# Antibody Fv designs against an HTH cro/C1-type domain

A phenylalanine near the N terminus of the target, a bacterial HTH cro/C1-type domain-containing protein, lay between the two chains of the starting Fv. All structures and binding changes described here were predicted, not measured.

Target: MRKLRKFKEVLREDLKNPLEAKAYLEVALENYEEDNDTEAFLMALRDVAEAQGGISKLAQRTHLNRQNLYRALSNRGNPKLDTIGIILHGLGFKLSIQTLNQSNVHANH

Starting Fv: VH: QVQLKESGPGLVAPSQSLSITCTVSGFSVQYSHIHWVRQPPGKGLEWLGVIFFRGRTEYNSALMSRLSINRDNSKSQVFLKLNSLQTDDTAIYYCAREYFGRGRGFHYWGQGTLVTVSA VL: DIQMTQSPASLSASVGETVTITCRASENLEDYFAWYQHKQGKSPQLLVYNADTLAEGVPSRFSGSGSGTQFSLKINSLQPEDFGSYYCQHFLVFSITFGGGTKLEIK

Predicted structure:
């Protein structure tokens, strides 16, 4: 008999895989490019952070204040670009630039 | 543009199997959670199941013995199969994209496809 | 499964009125909760997610509130295009379930 599983725990299990987390964040950025929904992108960052050890571990890795990091990744967060960069590095990712209207994403250099 | 479109058989006999294809565009199917929902005539919405971006599936417990969800990432398609059809499986079937996982609801829906199960 | 009790089952109101639809859950959902509008002949449309966040393009006359086990959808200054059915939904556990629906008729 299958036990009830919380939706967020299933998501967290999926996002522990770095390739899955990368893909998740890439989709979040594609959606941001379409709708400028900052809250949705910050939620995606928070989902990955929670899957990879939680906000406390991320704060240790980034040397950011724990409460400031929690606030930055909240529904009402508005982190600066350098904060986003630091968070992405703490999660094992980096910023990169692509040209508009290209179907060549992440596969060719 | 995010789009989903269901394609199904229309009319199916009882005891047969139903196969519906959800074709998506504007996003990568393997990086999304795709849900299936149906609405029987005169009734409310019923959740059927989901395929997660890892490929894990979860099903409505009342239907899980007859239901399967699969996908083909290269074709941008998700498939619903429902076996041992009965007339009360008549419904409009929808596929829907869950936005960013937990708690954000089904942001994009297909137009729906009517399936009638009749002798 | 989590039971989602939606009330009223049907509701008639005039243009310009304010209406409230409620949904009660059998377990604490936190904010894993959404509202949908479903007009006949169309696909369902997400109105509210995370209990109180309006989806893109939804008029500000709609608002969601509540947490835990009690949730409400409020429509201020009802418009003719608001006619249709409304459904609540939880995302806490599998199976995911919808409320039974509320049919809103405009007098």

Numbering is sequential along each chain. Antibody residues carry VH or VL, and unprefixed residues belong to the target. Each design was built on the current lead, initially the starting Fv, and compared with it.

## VH Y31D, VH R54Q and VL E56Y

VH Y31D, VH R54Q and VL E56Y weakened predicted binding. In CDR-H1 and CDR-H2, VH Y31 had packed against A23 and V27, and VH R54 against E20, while VL E56 had grazed D35. The new design gave no reliable pose, so contacts could not explain the loss.

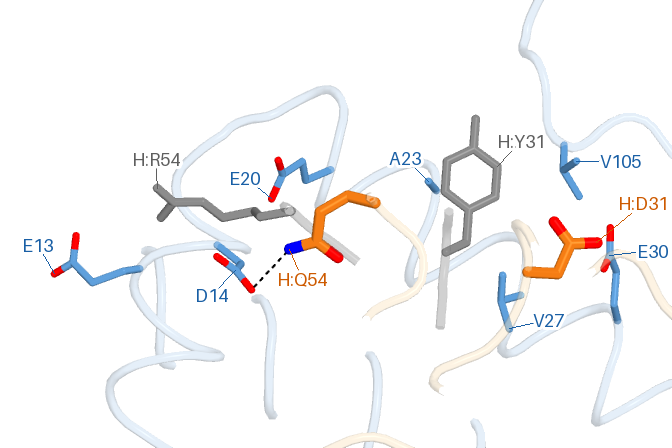
VH R54Q and VH Y31D near E20, A23 and V27, with old side chains gray, new ones orange and target residues blue. These views use one predicted model apiece and draw its polar contacts as dashes; a bond that most other predictions lack is treated as absent in the text.

## VH G101V, VL L92F and VL V93T

In our computational screen, VH G101V, VL L92F and VL V93T were predicted to strengthen binding and became the current lead. The pose shifted, and valine packed against A40, M43 and A44, plausibly filling nonpolar space that the CDR-H3 glycine could not. In CDR-L3, VL F92 kept the backbone hydrogen bond to F7 and added packing on K6, while VL T93 retained R5 but lost K6.

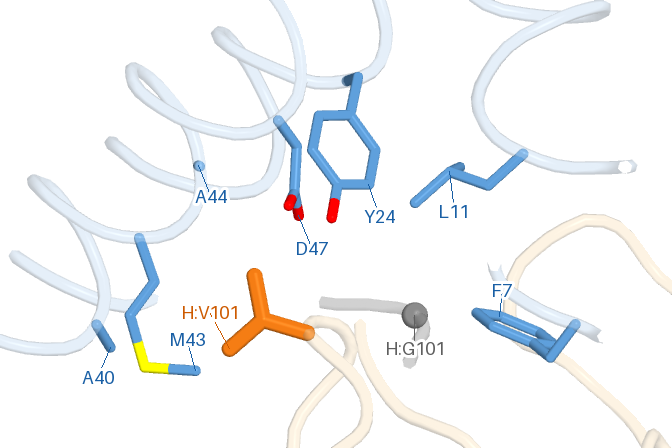
VH G101V with Y24, A40, M43 and A44.

## VH R102K and VL Y32D

With VH R102K and VL Y32D, predicted binding came out stronger, and both were carried forward. In another shifted pose, VH 102 traded packing on F7 for salt bridges to D35 and D37. In CDR-L1, aspartate formed a salt bridge with K8, which tyrosine had only brushed. Either charge pairing may have helped.

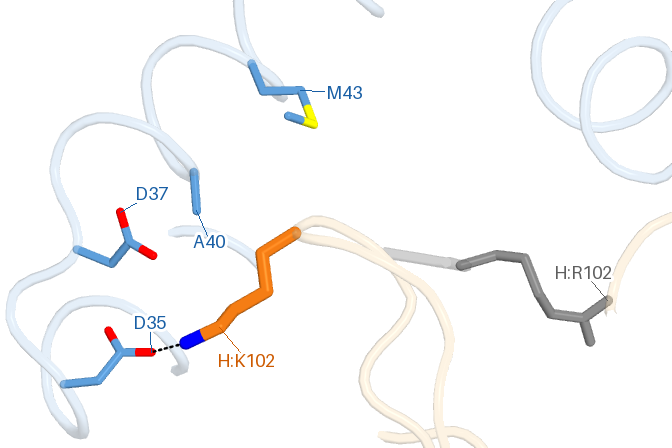
VH R102K near D35, D37 and A40, with the old binder overlaid on the new pose.

## VH F100V and VL F94V

VH F100V and VL F94V strengthened modelled binding and joined the current lead. The valines kept the rings' packing partners: Y24 and V27 for VH 100, F7 and V10 for VL 94. VL V94 also made a backbone hydrogen bond to R5. Smaller side chains may have let both loops sit closer.

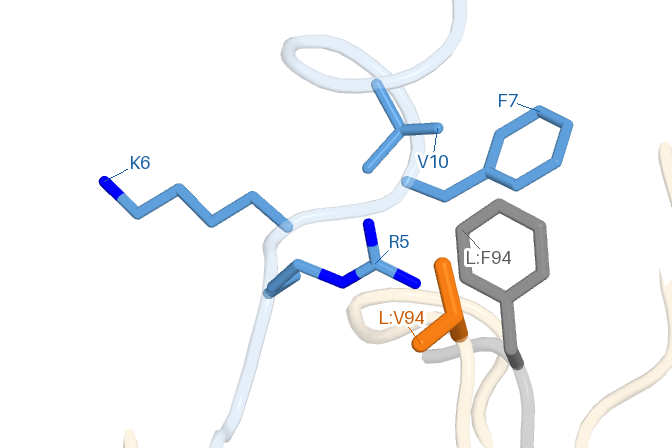
VL F94V beside R5, F7 and V10.

## VH Y31N, VH F53L and VL E27Y

The screen predicted weaker binding for VH Y31N, VH F53L and VL E27Y. VH F53 had covered A23, Y24 and V27, but leucine missed Y24, a possible cause. VH N31 exchanged packing on E30 for a hydrogen bond, and VL Y27 packed more fully on L4, without rescuing the design.

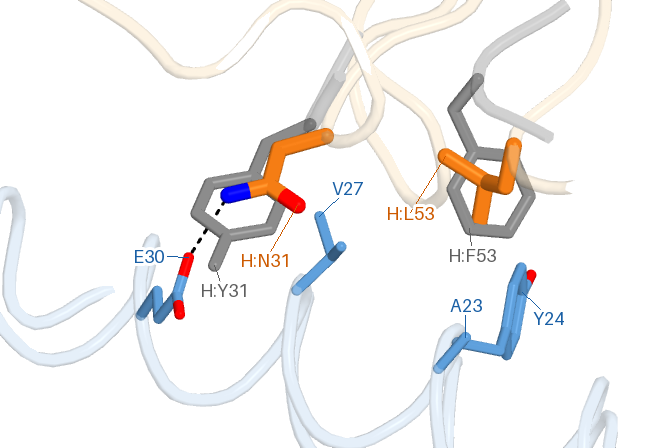
VH F53L and VH Y31N against A23, Y24, V27 and E30.

## VH V101Y, VH R104F and VL F92W

With VH V101Y, VH R104F and VL F92W, computed binding came out far weaker. VH V101 had nestled among Y24, A28, M43 and A44. Tyrosine kept only A28 of these and reached toward N31, D35 and A40, suggesting it was too large for the hollow. VH F104 and VL W92 kept their predecessors' contacts.

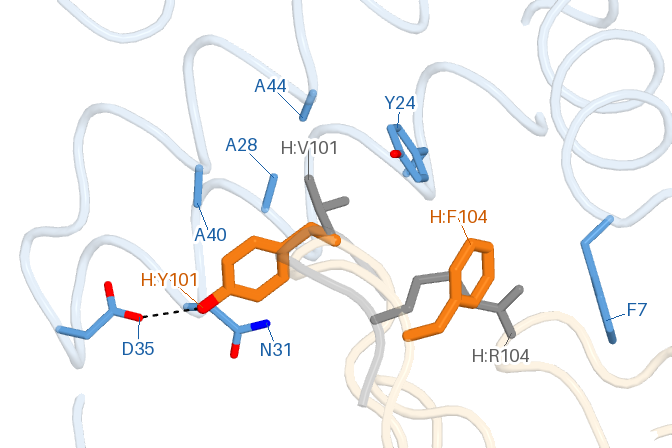
VH V101Y and VH R104F with F7, Y24, A28, D35 and A44.

## VH V101G, VL T93G and VL V94E

VH V101G, VL T93G and VL V94E greatly weakened predicted binding. VH G101 left the hollow nearly empty, and VL G93 gave up packing on L4 and R5 for a backbone hydrogen bond. VL E94 lost F7 and brought negative charge near D14. The salt bridges to K8 also disappeared, leaving several plausible causes.

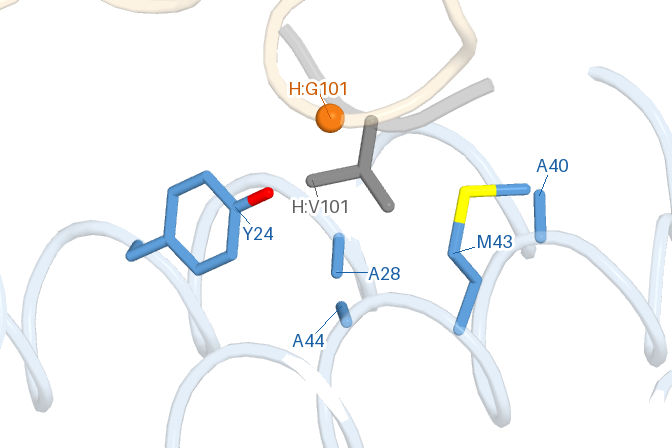
VH V101G among Y24, A28, M43 and A44.

## VH K102H and VL D32E

VH K102H and VL D32E were predicted to leave binding about unchanged, so the current lead stayed. Glutamate preserved the salt bridge to K8. Histidine, shorter than lysine and mostly neutral, lost those to D35 and D37, which suggested they were dispensable.

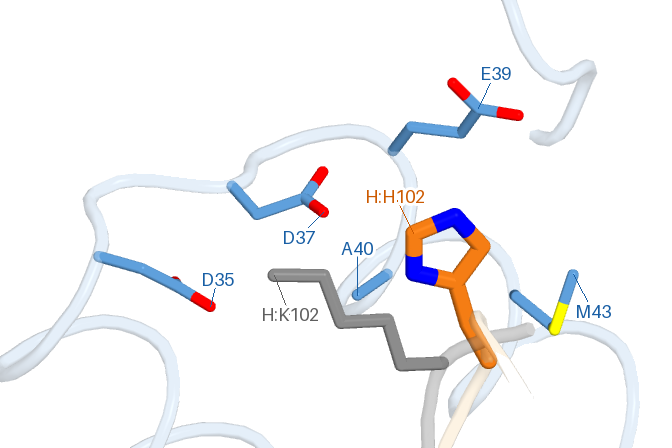
VH K102H near D35, D37 and M43.

## VH Y31F and VH Y108S

With VH Y31F and VH Y108S, modelled binding about equalled the current lead's, and neither was kept. Phenylalanine packed on V27 and E30 as tyrosine had, so the hydroxyl seemed unnecessary. Serine at the end of CDR-H3 lost only a glancing contact with E34.

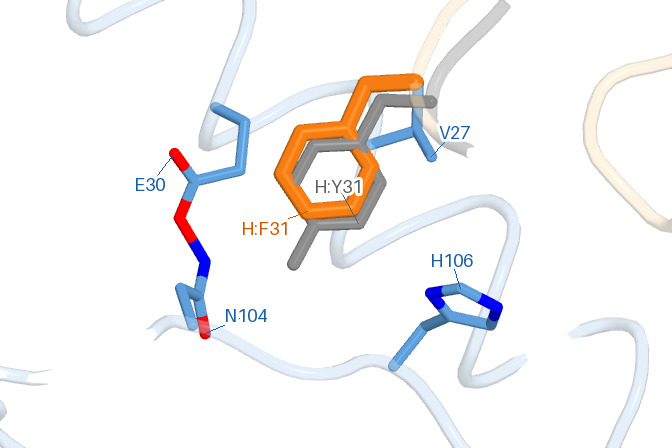
VH Y31F beside V27 and E30.

## VH G26R, VH Y31F and VH K102Q

VH G26R, VH Y31F and VH K102Q left predicted binding much the same and were not retained. VH 26 had no lasting target contact either way, and VH F31 added a backbone hydrogen bond to N31. VH Q102 left the acidic pair for F7, while VH R104 took over the salt bridge to D37, perhaps compensating.

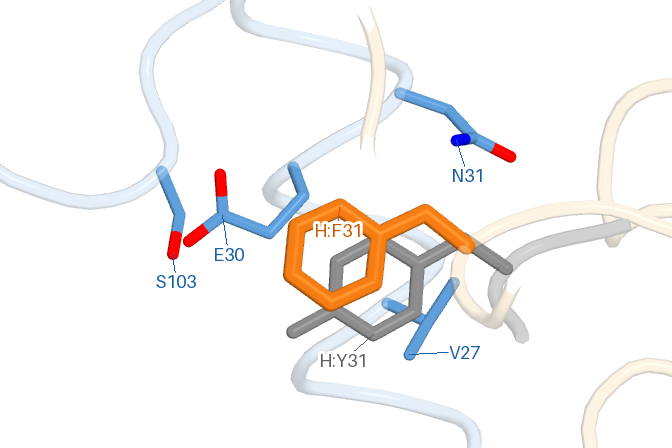
VH Y31F with V27, E30 and N31.

## VH Y31Q and VH F53L

In the screen, VH Y31Q and VH F53L were predicted to weaken binding sharply. Glutamine kept V27 but lost E30, and VH V100 lost V27. Leucine still touched A23, Y24 and V27, so contacts alone did not explain the size of the drop. A flat ring may cover this helix face better.

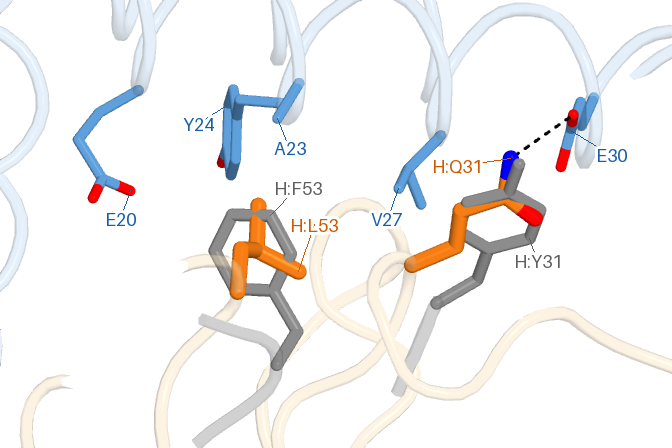
VH F53L and VH Y31Q with A23, Y24, V27 and E30.

## VH G26Y and VH Y31M

With VH G26Y and VH Y31M, computed binding came out about level, and the current lead stood. VH 26 again made no stable contact. Flexible methionine reproduced the packing on V27 and E30, suggesting VH 31 needed no ring.

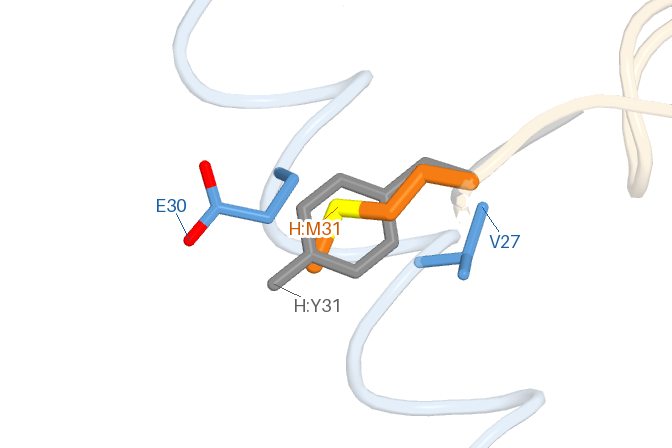
VH Y31M against V27 and E30.

## VH F53V and VH K102Q

VH F53V and VH K102Q severely weakened predicted binding. The pose moved, short VH V53 reached V27 but neither A23 nor Y24, and VH Q102 again swapped its salt bridges for F7. Because VH K102Q had been tolerated in another design, losing the ring was the likelier cause.

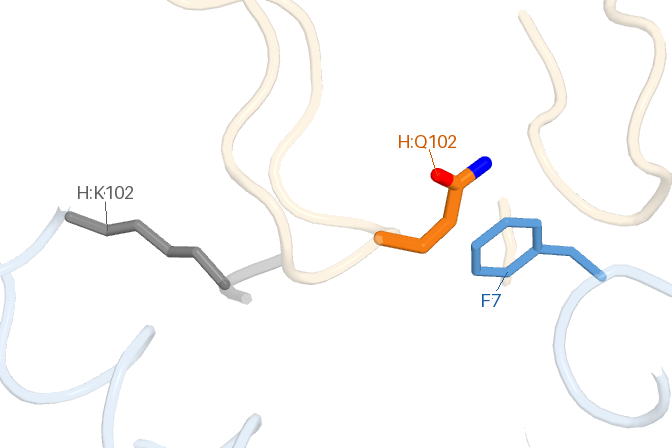
VH K102Q near F7, with the old binder overlaid on the new pose.

## VH Y31S, VL F92Y and VL V94I

The screen predicted little change in binding for VH Y31S, VL F92Y and VL V94I, and none was adopted. Serine kept V27 but lost E30. Both conservative CDR-L3 substitutions preserved the backbone hydrogen bonds and packing, with isoleucine also packing on R5.

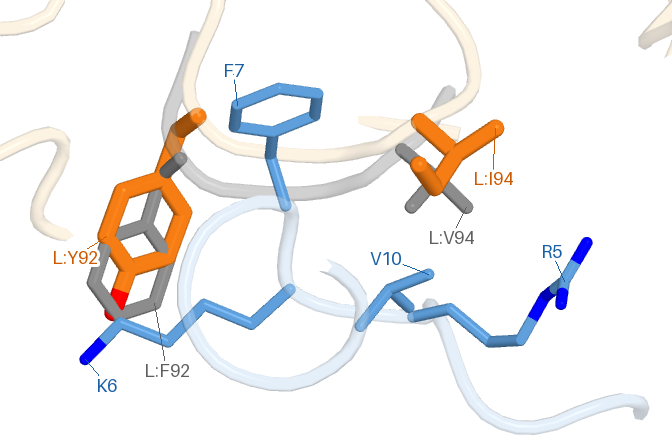
VL V94I and VL F92Y along R5, K6, F7 and V10.

## VH R104M and VL F92D

With VH R104M and VL F92D, predicted binding came out weaker. Methionine still packed on F7. In a shifted pose, aspartate contacted L4 but lost K6 and the backbone hydrogen bond to F7, and the K8 salt bridges broke. Despite the basic residues nearby, packing seemed to suit VL 92 better than charge.

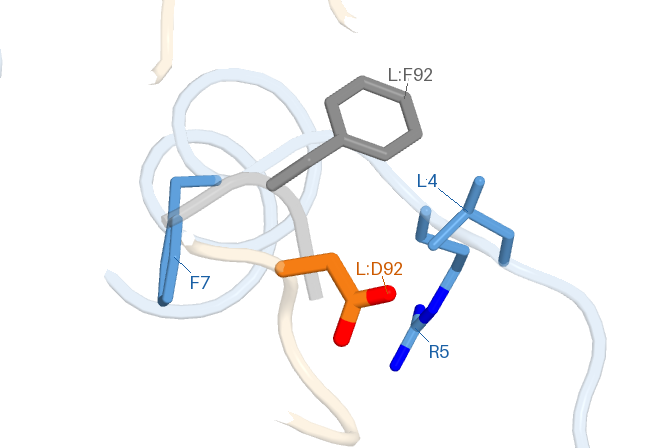
VL F92D near L4, R5 and F7, with the old binder overlaid on the new pose.

## VH S28G, VH Y31D and VH R97H

VH S28G, VH Y31D and VH R97H left modelled binding roughly unchanged and were set aside. VH 28 stayed clear of the target, and VH 97 lost its salt bridge to E34. VH D31 kept V27 and sat near the like-charged E30, possibly offset by a hydrogen bond to H106.

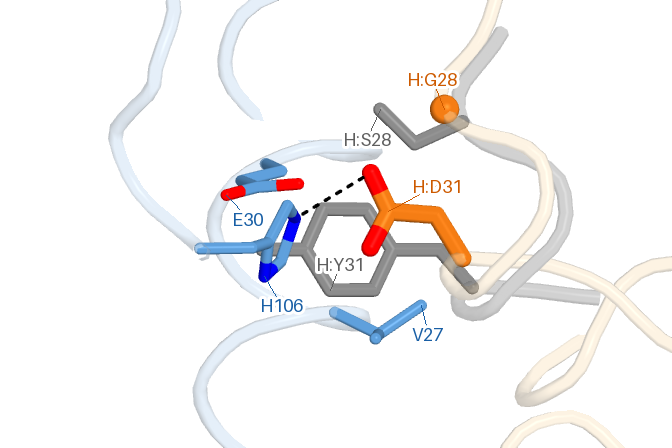
VH Y31D and VH S28G, shown with V27, E30 and H106.

## VH G103P, VL L29I and VL I96V

VH G103P, VL L29I and VL I96V were predicted to strengthen binding and became the current lead. Proline packed on M43 where glycine had made no stable contact, although VH V101 lost M43. Proline may also have stiffened CDR-H3. Neither VL position steadily touched the target before or after, but indirect effects remained possible.

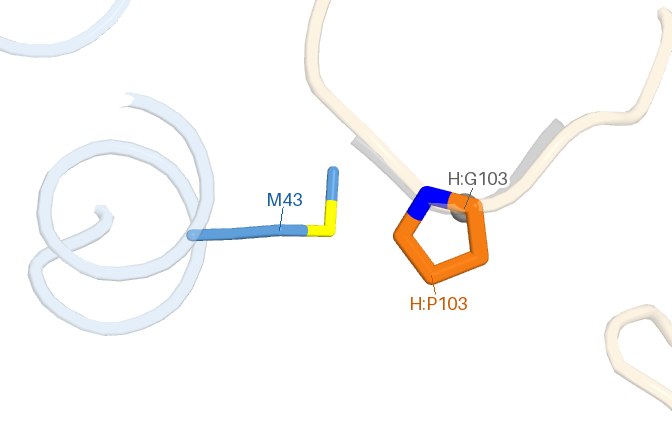
VH G103P beside M43.

## The resulting Fv

The best design carried VH F100V, G101V, R102K and G103P with VL L29I, Y32D, L92F, V93T, F94V and I96V. Its predicted binding was far stronger than the starting Fv's, and its interface was modelled with confidence.

Final Fv: VH: QVQLKESGPGLVAPSQSLSITCTVSGFSVQYSHIHWVRQPPGKGLEWLGVIFFRGRTEYNSALMSRLSINRDNSKSQVFLKLNSLQTDDTAIYYCAREYVVKPRGFHYWGQGTLVTVSA VL: DIQMTQSPASLSASVGETVTITCRASENIEDDFAWYQHKQGKSPQLLVYNADTLAEGVPSRFSGSGSGTQFSLKINSLQPEDFGSYYCQHFFTVSVTFGGGTKLEIK

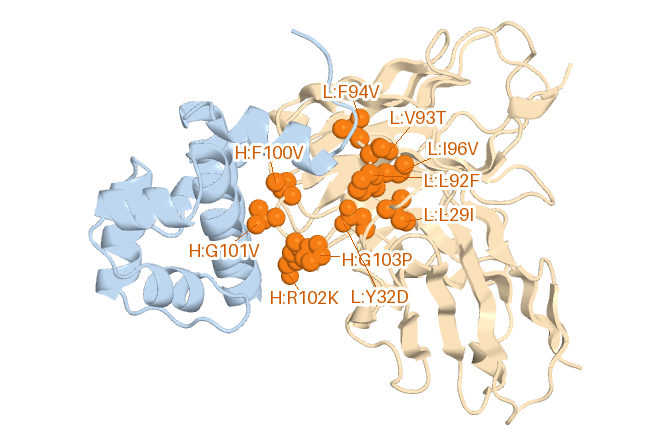
The final complex, with the target pale blue, the binder pale orange and side chains that differ from the start as orange spheres.

## What the predictions favored

Substitutions were always tested in groups, so these preferences were inferred. On the helices, the predictions favored phenylalanine at VH 53 across A23, Y24 and V27, compact valines at VH 100 and VH 101, and proline at VH 103 against M43. Along R5 to V10, they favored CDR-L3 backbone hydrogen bonds, phenylalanine or tyrosine at VL 92, valine or isoleucine at VL 94, and an acid at VL 32 facing K8.

VH 31 accepted varied side chains, and VH K102 was replaceable despite its salt bridges. The predictions argued against shrinking VH 53, placing glycine or tyrosine at VH 101, and putting acids at VL 92 or VL 94.